What makes an antibody Fv a better binder of a Streptomyces stress-response A/B barrel protein

The target, a stress-response A/B barrel domain-containing protein from Streptomyces: MIRHTVLFRFRPEVDWSDARARAAEAATAGHPDHIEEILGWEFGRNMTERPVAYDFALIGTFADRGAVDRYLVHPDHVRGVELWKEIATWVVADFAVA
The starting antibody Fv, heavy then light chain: VH: QVQLVQSGAEVKKPGSSVKVSCKASGGTISRSFVSWVRQAPGQGLEWMGWIVMIYDVANYAQKFQGRVIITADESSNTAYMELNSLKSEDTAVYYCAKEEMGELDQYNQYNGRGLDIWGQGTMVTVSS VL: DIVLTQTPLSLPVSLGDQASISCRSSQSLVYSDGDTDLHWYLQKPGQSPKLLIYKVSNRASGVPDRFSGSGSGTDFTLKISRVEAEDLGVYFCSQAKGLLYTTFGAGTKLELK

The two are predicted to dock like this:
Amino acid sequence: MIRHTVLFRFRPEVDWSDARARAAEAATAGHPDHIEEILGWEFGRNMTERPVAYDFALIGTFADRGAVDRYLVHPDHVRGVELWKEIATWVVADFAVA
Amino acid sequence: QVQLVQSGAEVKKPGSSVKVSCKASGGTISRSFVSWVRQAPGQGLEWMGWIVMIYDVANYAQKFQGRVIITADESSNTAYMELNSLKSEDTAVYYCAKEEMGELDQYNQYNGRGLDIWGQGTMVTVSS
Amino acid sequence: DIVLTQTPLSLPVSLGDQASISCRSSQSLVYSDGDTDLHWYLQKPGQSPKLLIYKVSNRASGVPDRFSGSGSGTDFTLKISRVEAEDLGVYFCSQAKGLLYTTFGAGTKLELK
């Protein structure tokens, strides 16, 4: 199984009061309803005030690398990416688990 | 290099369906975005959707959602576009065109370089 | 959806002229990373479209250097430094909002005076 981990950092002028940030969050939250490759889905807003902290975290669970690849091109995921690109940058780590 | 050869012209009646094929030679298109684009006589270009055949994932323009089905057969290196419930307004040349998936960008997303290879086009005429 | 407006719709020229075609987007095409999926195509009479310029300013393989693209945000331009007979046809700009959807401008017909 694969854990797909994403950390999002807002642009300086963006925070959770921005309607675009809430729309991006809602799109991410909705992905399991449309993308059957998603076996597990956990996400949340950063709760700490640390200089190095990102603003939003996502952990997805997938069966294998092929499932992640199909997820990456899935239209619902692509729509979510376009919303996040307007307001944030992000980093990714995918790692194998049993 | 890669060439896309489409099936021949078709004349259809309103209410029927058409299925156009797009066969690649000179290389595989399994890892490409294969788009379908149409052009009515004397008009501009209209994107209908794409497929990635290696993943069997299709995406459709909202206007055609529910009427168009884009499929592929990886073993024959062929993509297909089927348009249902034809109307006279669907009279057009239908092109397939491909775009390399390329490498993932810094956001772990595929980033295309435009539709670099086009088929010759298939004229579909819808008349009663 | 993003609308692309091309001007002019018809551009009469003499061979050897410089030509300039505008494409204006209804929304900014620049993302937070600076990437812009605006492309230019040429469709010669009786032929399929051919890719000329991708991502604003990059010439596709085999495209002569008399073609150049520029612009950012909502305003984009294709220039031809010296029009040749083989350059006649209809020019389309296109945008791809990531992989979500593609739209085309209405086209600019480059034709002899």

Where does the antibody sit? It covers a helical face of the target running from D69 to E86, plus neighboring strand residues such as H4, W90, V92 and D94, with R11 in a loop close by. The face is mixed: L72, V73, V78 and V81 are greasy, E82 and E86 are acidic, and K85 is basic. Residues are numbered sequentially along each chain, not by an antibody scheme. Every structure and outcome here is computed, not measured; no experiment has yet checked any of them.

1. Heavy Y110, in CDR-H3, rests against the target's V73. Is the interaction with the target likely to be reinforced by the swap Y110→E? No, it is likely undermined, so the starting design remains the current lead. The model finds no trustworthy placement for E110. A plausible reason is that a charged side chain suits greasy V73 poorly.

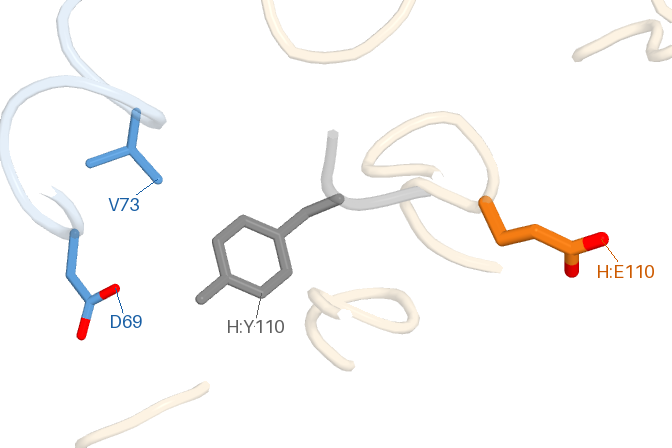
Close-up of heavy Y110→E laid onto the earlier design's pose, with the old side chain gray, the new one orange and the target's D69 and V73 blue. Dashes in these pictures mark polar contacts in a single prediction; the text follows the consensus of the predictions, so the two can differ.

2. Heavy Y107, in CDR-H3, lies on the target's T89 and W90, and its backbone hydrogen-bonds to W90. Light Y31, in CDR-L1, touches E82 and K85 and hydrogen-bonds to E82; light K97, in CDR-L3, sits on E82 and forms a salt bridge with E86. Is the heavy Y107→P + light Y31→F + light K97→P mutant a poorer binder than the current lead? Yes, a far poorer one by prediction, and the lead stands. None of the new side chains is placed reliably. Losing the lysine's positive charge beside two acids may contribute, but the swaps cannot be separated.

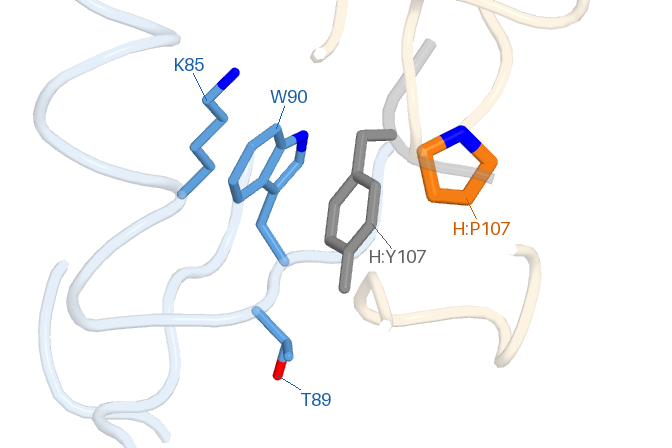
Close-up of heavy Y107→P with the target's K85, T89 and W90.

3. Heavy N108 lies against the target's V92, heavy Y110 against V73, and light L99, in CDR-L3, against V78. What is the effect on binding of heavy N108→Q + heavy Y110→V + light L99→V? Negative, by prediction, and the lead is unchanged. No replacement has a dependable position. Both valines are greasy but smaller than what they replace, so lost contact area is one possible reason; the share of each swap is unknown.

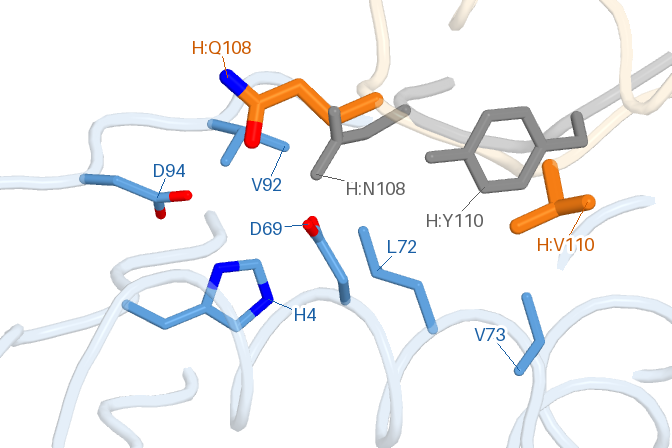
Close-up of heavy N108→Q + Y110→V with the target's H4, D69, L72, V73, V92 and D94.

4. Heavy Y110 still faces the target's V73. Is binding likely to be reinforced by Y110→R, which brings a positive charge? No, it is likely weakened, and the lead stays. R110 has no reliable placement either. Together with the glutamate result, this suggests that charge of either sign is unwelcome beside V73.

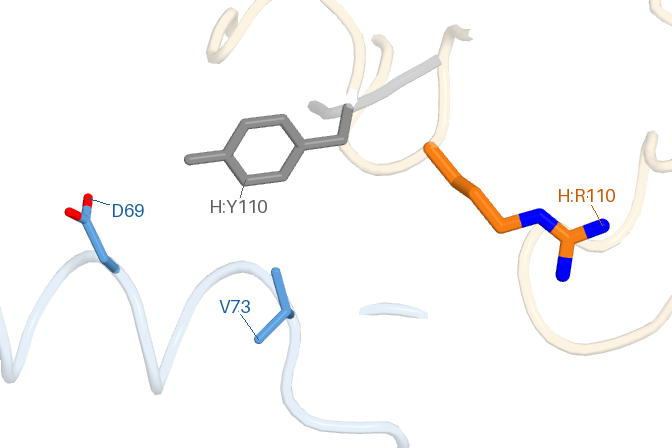
Close-up of heavy Y110→R with the target's D69 and V73.

5. Heavy L104, in CDR-H3, covers the target's L72; heavy N108 touches V92; light Y31 contacts E82 and K85 and hydrogen-bonds to E82. Is the heavy L104→E + heavy N108→S + light Y31→L mutant a poorer binder than the current lead? Yes, it is predicted to be poorer, and it is dropped. The new side chains cannot be placed with confidence. An acid facing greasy L72 is a likely problem, though this mutant does not isolate it.

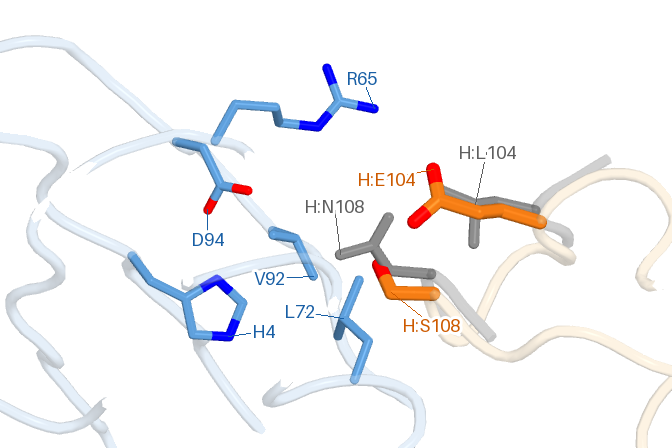
Close-up of heavy N108→S + L104→E with the target's H4, R65, L72, V92 and D94.

6. In CDR-H2, heavy M53 has no lasting contact with the target and heavy A58 only grazes P75, while heavy N108 lies against V92. What does heavy M53→P + heavy A58→F + heavy N108→D do to binding? Something positive, by prediction: this mutant becomes the current lead. D108 now sits on L72, and light L100 reaches P75. However, heavy Y107 gives up T89 and its backbone hydrogen bond to W90, and light S32 loses a backbone-to-backbone bond with K85. P53 still makes no steady contact and F58 still only grazes P75, so the contacts do not explain the gain.

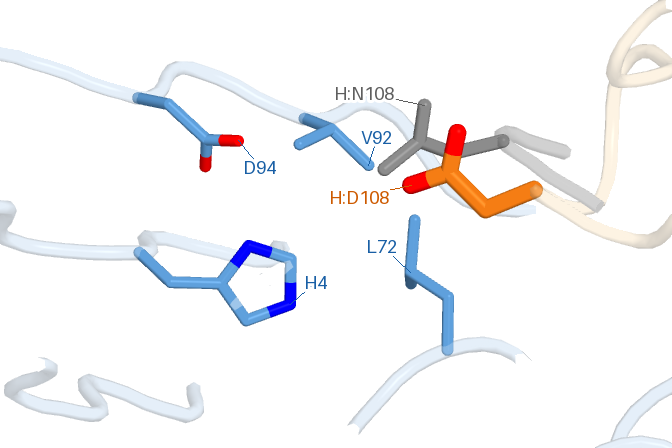
Close-up of heavy N108→D with the target's H4, L72, V92 and D94.

7. Heavy Y110 remains against the target's V73. Is the interaction likely to be strengthened by Y110→P, an uncharged swap? No, it is likely weakened, and the lead is kept. Yet P110 still touches V73, and light L99 gains V73 and V78 while light L100 loses P75. These contacts do not account for the predicted loss.

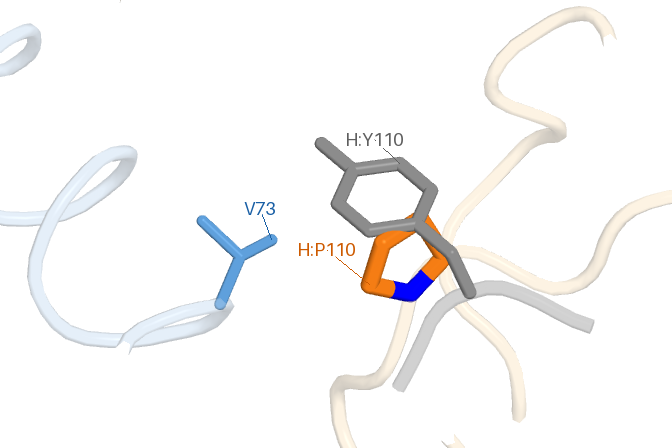
Close-up of heavy Y110→P with the target's V73.

8. Heavy N59, in CDR-H2, touches the target's P75; heavy L104 covers L72; heavy Y107 now lies on K85 and W90. Is the heavy N59→D + heavy L104→I + heavy Y107→R mutant a poorer binder than the current lead? Yes, much poorer by prediction, so the lead holds. None of the three new side chains settles reliably. Arginine beside K85 sets like charges together, which may hurt, but the swaps arrive as a group.

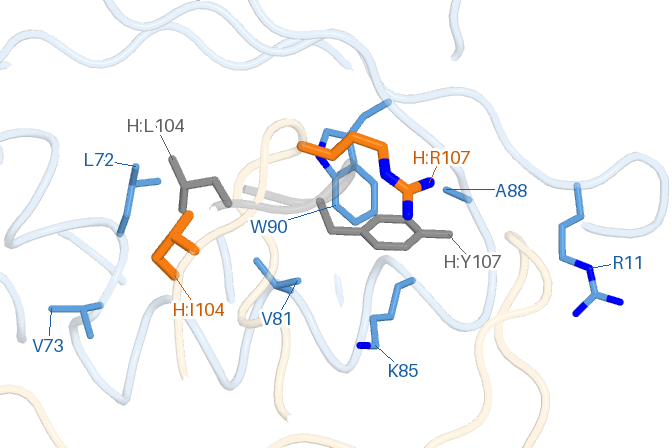
Close-up of heavy Y107→R + L104→I with the target's R11, L72, V73, V81, K85, A88 and W90.

9. Heavy Y107 lies on the target's K85 and W90, light Y31 contacts E82 and K85 with a hydrogen bond to E82, and light S32 grazes R11 and K85. What is the effect on binding of heavy Y107→E + light Y31→F + light S32→G? Negative, and strongly so by prediction; the lead stays. E107 keeps both neighbors and adds a salt bridge with K85, F31 moves to E86, and G32 forms a backbone-to-backbone hydrogen bond with K85. Heavy D108 loses L72 and light L100 loses P75. The new salt bridge evidently does not compensate, perhaps because the aromatic ring beside W90 is gone.

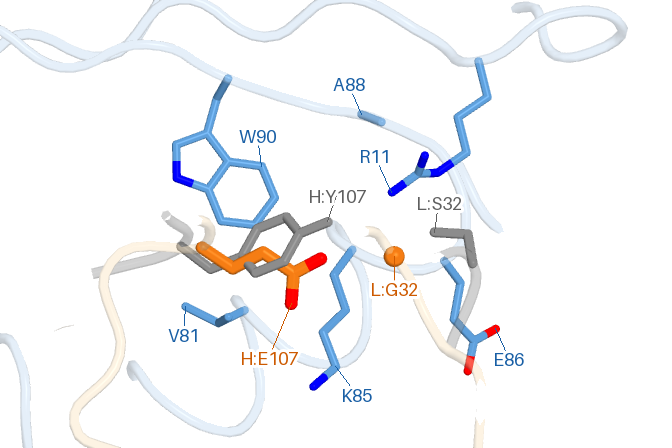
Close-up of heavy Y107→E and light S32→G with the target's R11, V81, K85, E86, A88 and W90.

10. Heavy L104 covers the target's L72. Is binding likely to be reinforced by L104→E alone? No, it is likely to be badly undermined, and the lead stands. E104 has no dependable position. Here the swap is isolated, and the probable reason is a charged group replacing a greasy one against leucine.

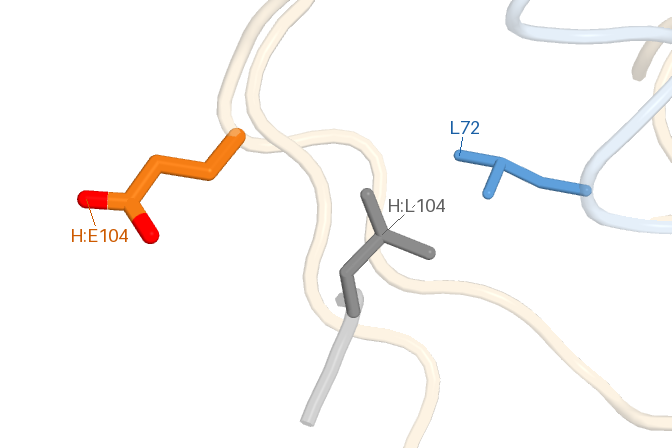
Close-up of heavy L104→E laid onto the earlier design's pose, with the target's L72.

11. Heavy Y107 lies on the target's K85 and W90, heavy D108 on L72, and light G98, in CDR-L3, brushes V78 and E82. Is the heavy Y107→E + heavy D108→S + light G98→S mutant a poorer binder than the current lead? Yes, far poorer by prediction, and it is set aside. No new side chain is placed with confidence. Loss of the aromatic ring at 107 may again matter, but the three swaps remain entangled.

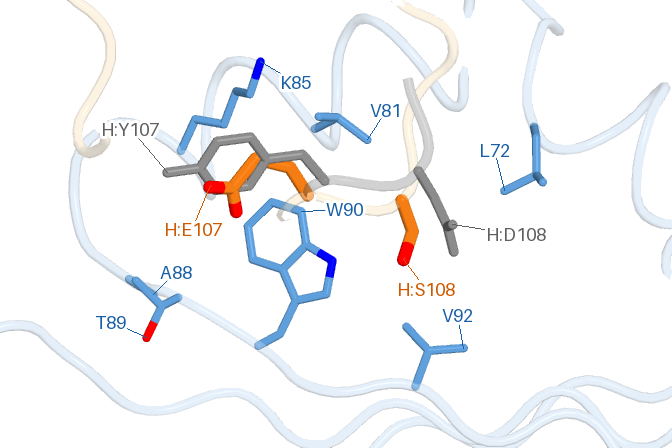
Close-up of heavy Y107→E + D108→S with the target's L72, V81, K85, A88, T89, W90 and V92.

12. Heavy Y107 rests on the target's K85 and W90, heavy Y110 on V73, and heavy G112, also in CDR-H3, has no steady contact. What does heavy Y107→F + heavy Y110→P + heavy G112→L do to binding? Its effect is positive, by prediction, and this mutant is the new lead. F107 and P110 keep their predecessors' contacts, and L112 still has none. Heavy F33 and light L99 gain V73, and L99 also gains V78; heavy L104 loses L72 and light L100 loses P75. Extra greasy contact around V73 may help. Since Y110→P alone looked worse, its value seems to depend on context.

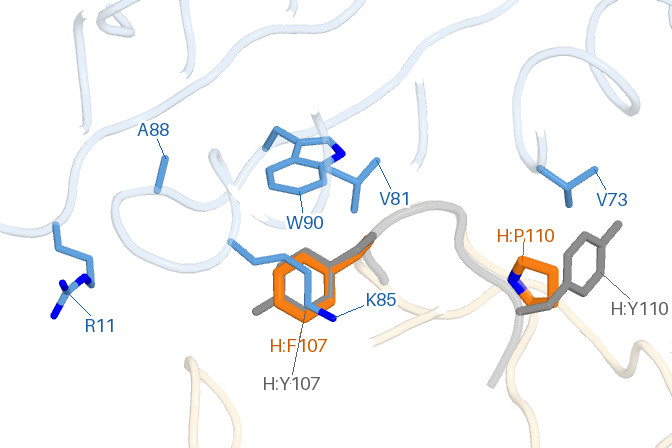
Close-up of heavy Y107→F + Y110→P with the target's R11, V73, V81, K85, A88 and W90.

13. Heavy F58 only skims the target's P75. Is the interaction likely to be reinforced by F58→A, which restores the starting residue? Yes, likely reinforced, and the mutant takes over as the lead. A58 also merely skims P75, but elsewhere heavy W50 gains V73, light S32 hydrogen-bonds to R11 and light D33 forms a salt bridge with R11, while heavy F33 loses V73. The new pairing of opposite charges is a plausible source of the gain.

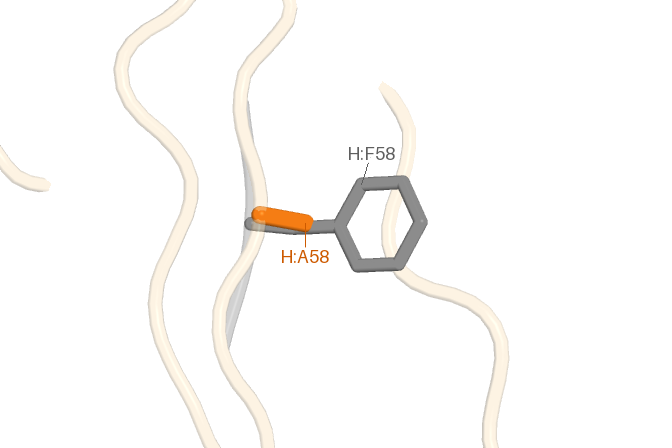
Close-up of heavy F58→A, with no target residue close enough to be drawn.

14. Heavy F107 lies on the target's K85 and W90. Is the F107→S mutant a poorer binder than the current lead? Yes, a far poorer one by prediction, so the lead remains. S107 keeps only W90. Heavy Y55 gains a hydrogen bond to D69, and light S32 gains contact with R11 and a backbone-to-backbone bond with K85, but light D33 loses its salt bridge with R11 and light K97 its salt bridge with E82. Serine is probably too small and polar to replace the ring.

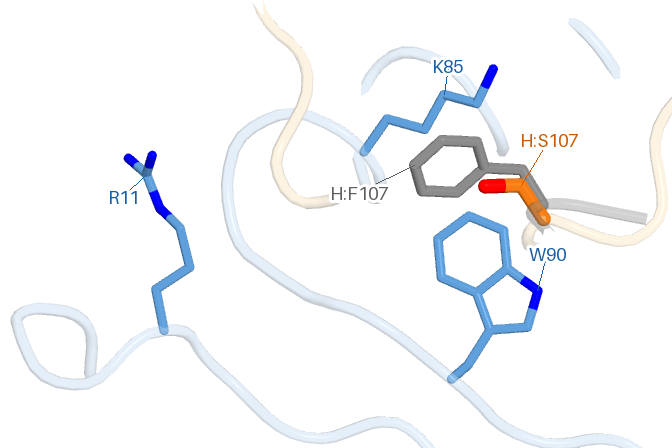
Close-up of heavy F107→S with the target's R11, K85 and W90.

15. Heavy D108 sits on the target's L72. What is the effect of D108→Y on binding? Positive, by prediction, and the mutant becomes the current lead. Y108 reaches H4, L72, V92 and D94, with a hydrogen bond to D94, and heavy L104 regains L72. The likely reason is that tyrosine offers both a broad ring and a polar group to a mixed patch.

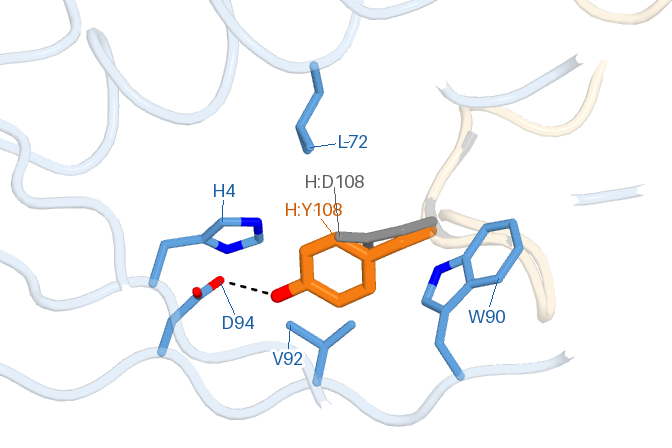
Close-up of heavy D108→Y with the target's H4, L72, W90, V92 and D94.

16. Heavy Y55, in CDR-H2, spans the target's D69, R70 and V73. Is binding likely to be reinforced by Y55→N? No, it is likely to be severely undermined, and the lead is retained. N55 keeps only R70. Heavy F107 gains a backbone hydrogen bond to W90, and light S32 touches R11 and bonds through its side chain to K85's backbone, but S32 loses its hydrogen bond to R11 and light K97 its salt bridge with E82. Asparagine is probably too small to cover the same ground.

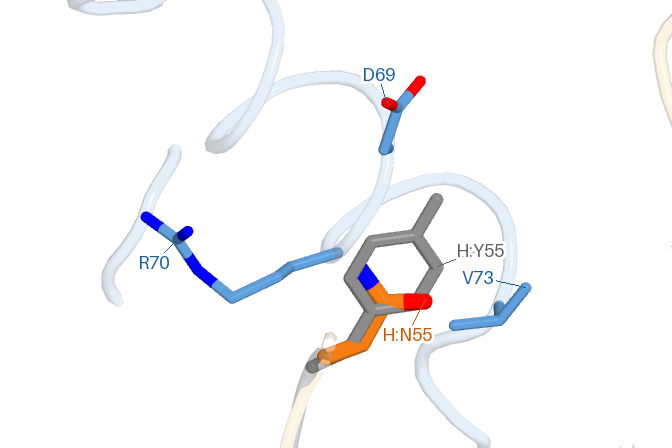
Close-up of heavy Y55→N with the target's D69, R70 and V73.

17. Light Y31 now touches the target's K85. Is the Y31→F mutant a poorer binder than the current lead? No, it is predicted to be an equivalent one, so the lead is left as it is. F31 shifts to E86. Both residues are aromatic, and Y31 makes no hydrogen bond to the target in this lead, which may be why little changes.

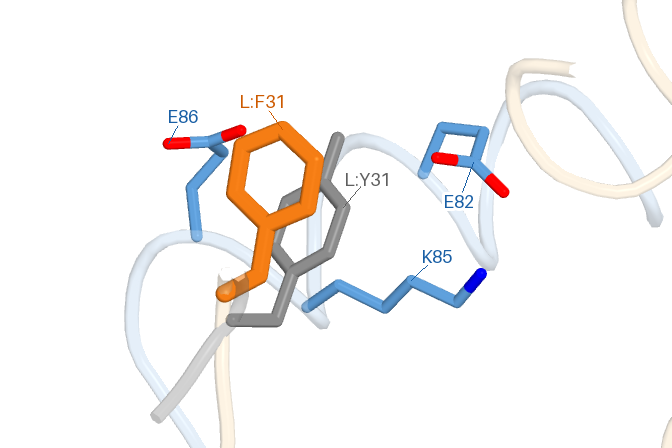
Close-up of light Y31→F with the target's E82, K85 and E86.

Which design is best overall? It is the D108→Y mutant, predicted to bind far better than the start. It differs from the start by heavy M53→P, Y107→F, N108→Y, Y110→P and G112→L.
The final design, heavy then light chain: VH: QVQLVQSGAEVKKPGSSVKVSCKASGGTISRSFVSWVRQAPGQGLEWMGWIVPIYDVANYAQKFQGRVIITADESSNTAYMELNSLKSEDTAVYYCAKEEMGELDQFYQPNLRGLDIWGQGTMVTVSS VL: DIVLTQTPLSLPVSLGDQASISCRSSQSLVYSDGDTDLHWYLQKPGQSPKLLIYKVSNRASGVPDRFSGSGSGTDFTLKISRVEAEDLGVYFCSQAKGLLYTTFGAGTKLELK

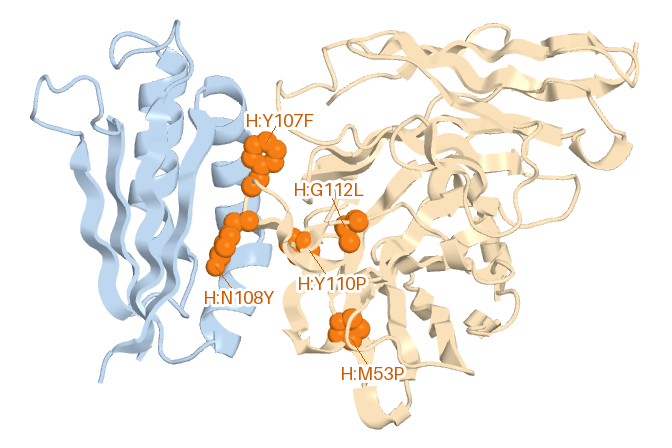
The whole final complex, target pale blue and binder pale orange, with the side chains that differ from the start as orange spheres.

What does this target want from a binder? The predictions favor a heavy chain that is aromatic at 107, beside K85 and W90: phenylalanine serves in the best design, serine alone fails badly, and proline, arginine and glutamate appear only in failing mutants. They favor tyrosine at 55, over D69, R70 and V73, and at 108, among H4, L72, V92 and D94. Position 104 wants a greasy leucine against L72, and glutamate there is costly. Position 110 should avoid charge beside V73; proline works in the final setting but not in an earlier one. Alanine beats phenylalanine at 58 in the one direct comparison. On the light chain, K97 suits the acids E82 and E86, D33 suits R11, and L99 and L100 suit the greasy patch around V78, though these roles rest mostly on contacts, not isolated swaps. Position 31 accepts tyrosine or phenylalanine. What M53→P and G112→L contribute remains open, since neither touches the target steadily or was tried alone.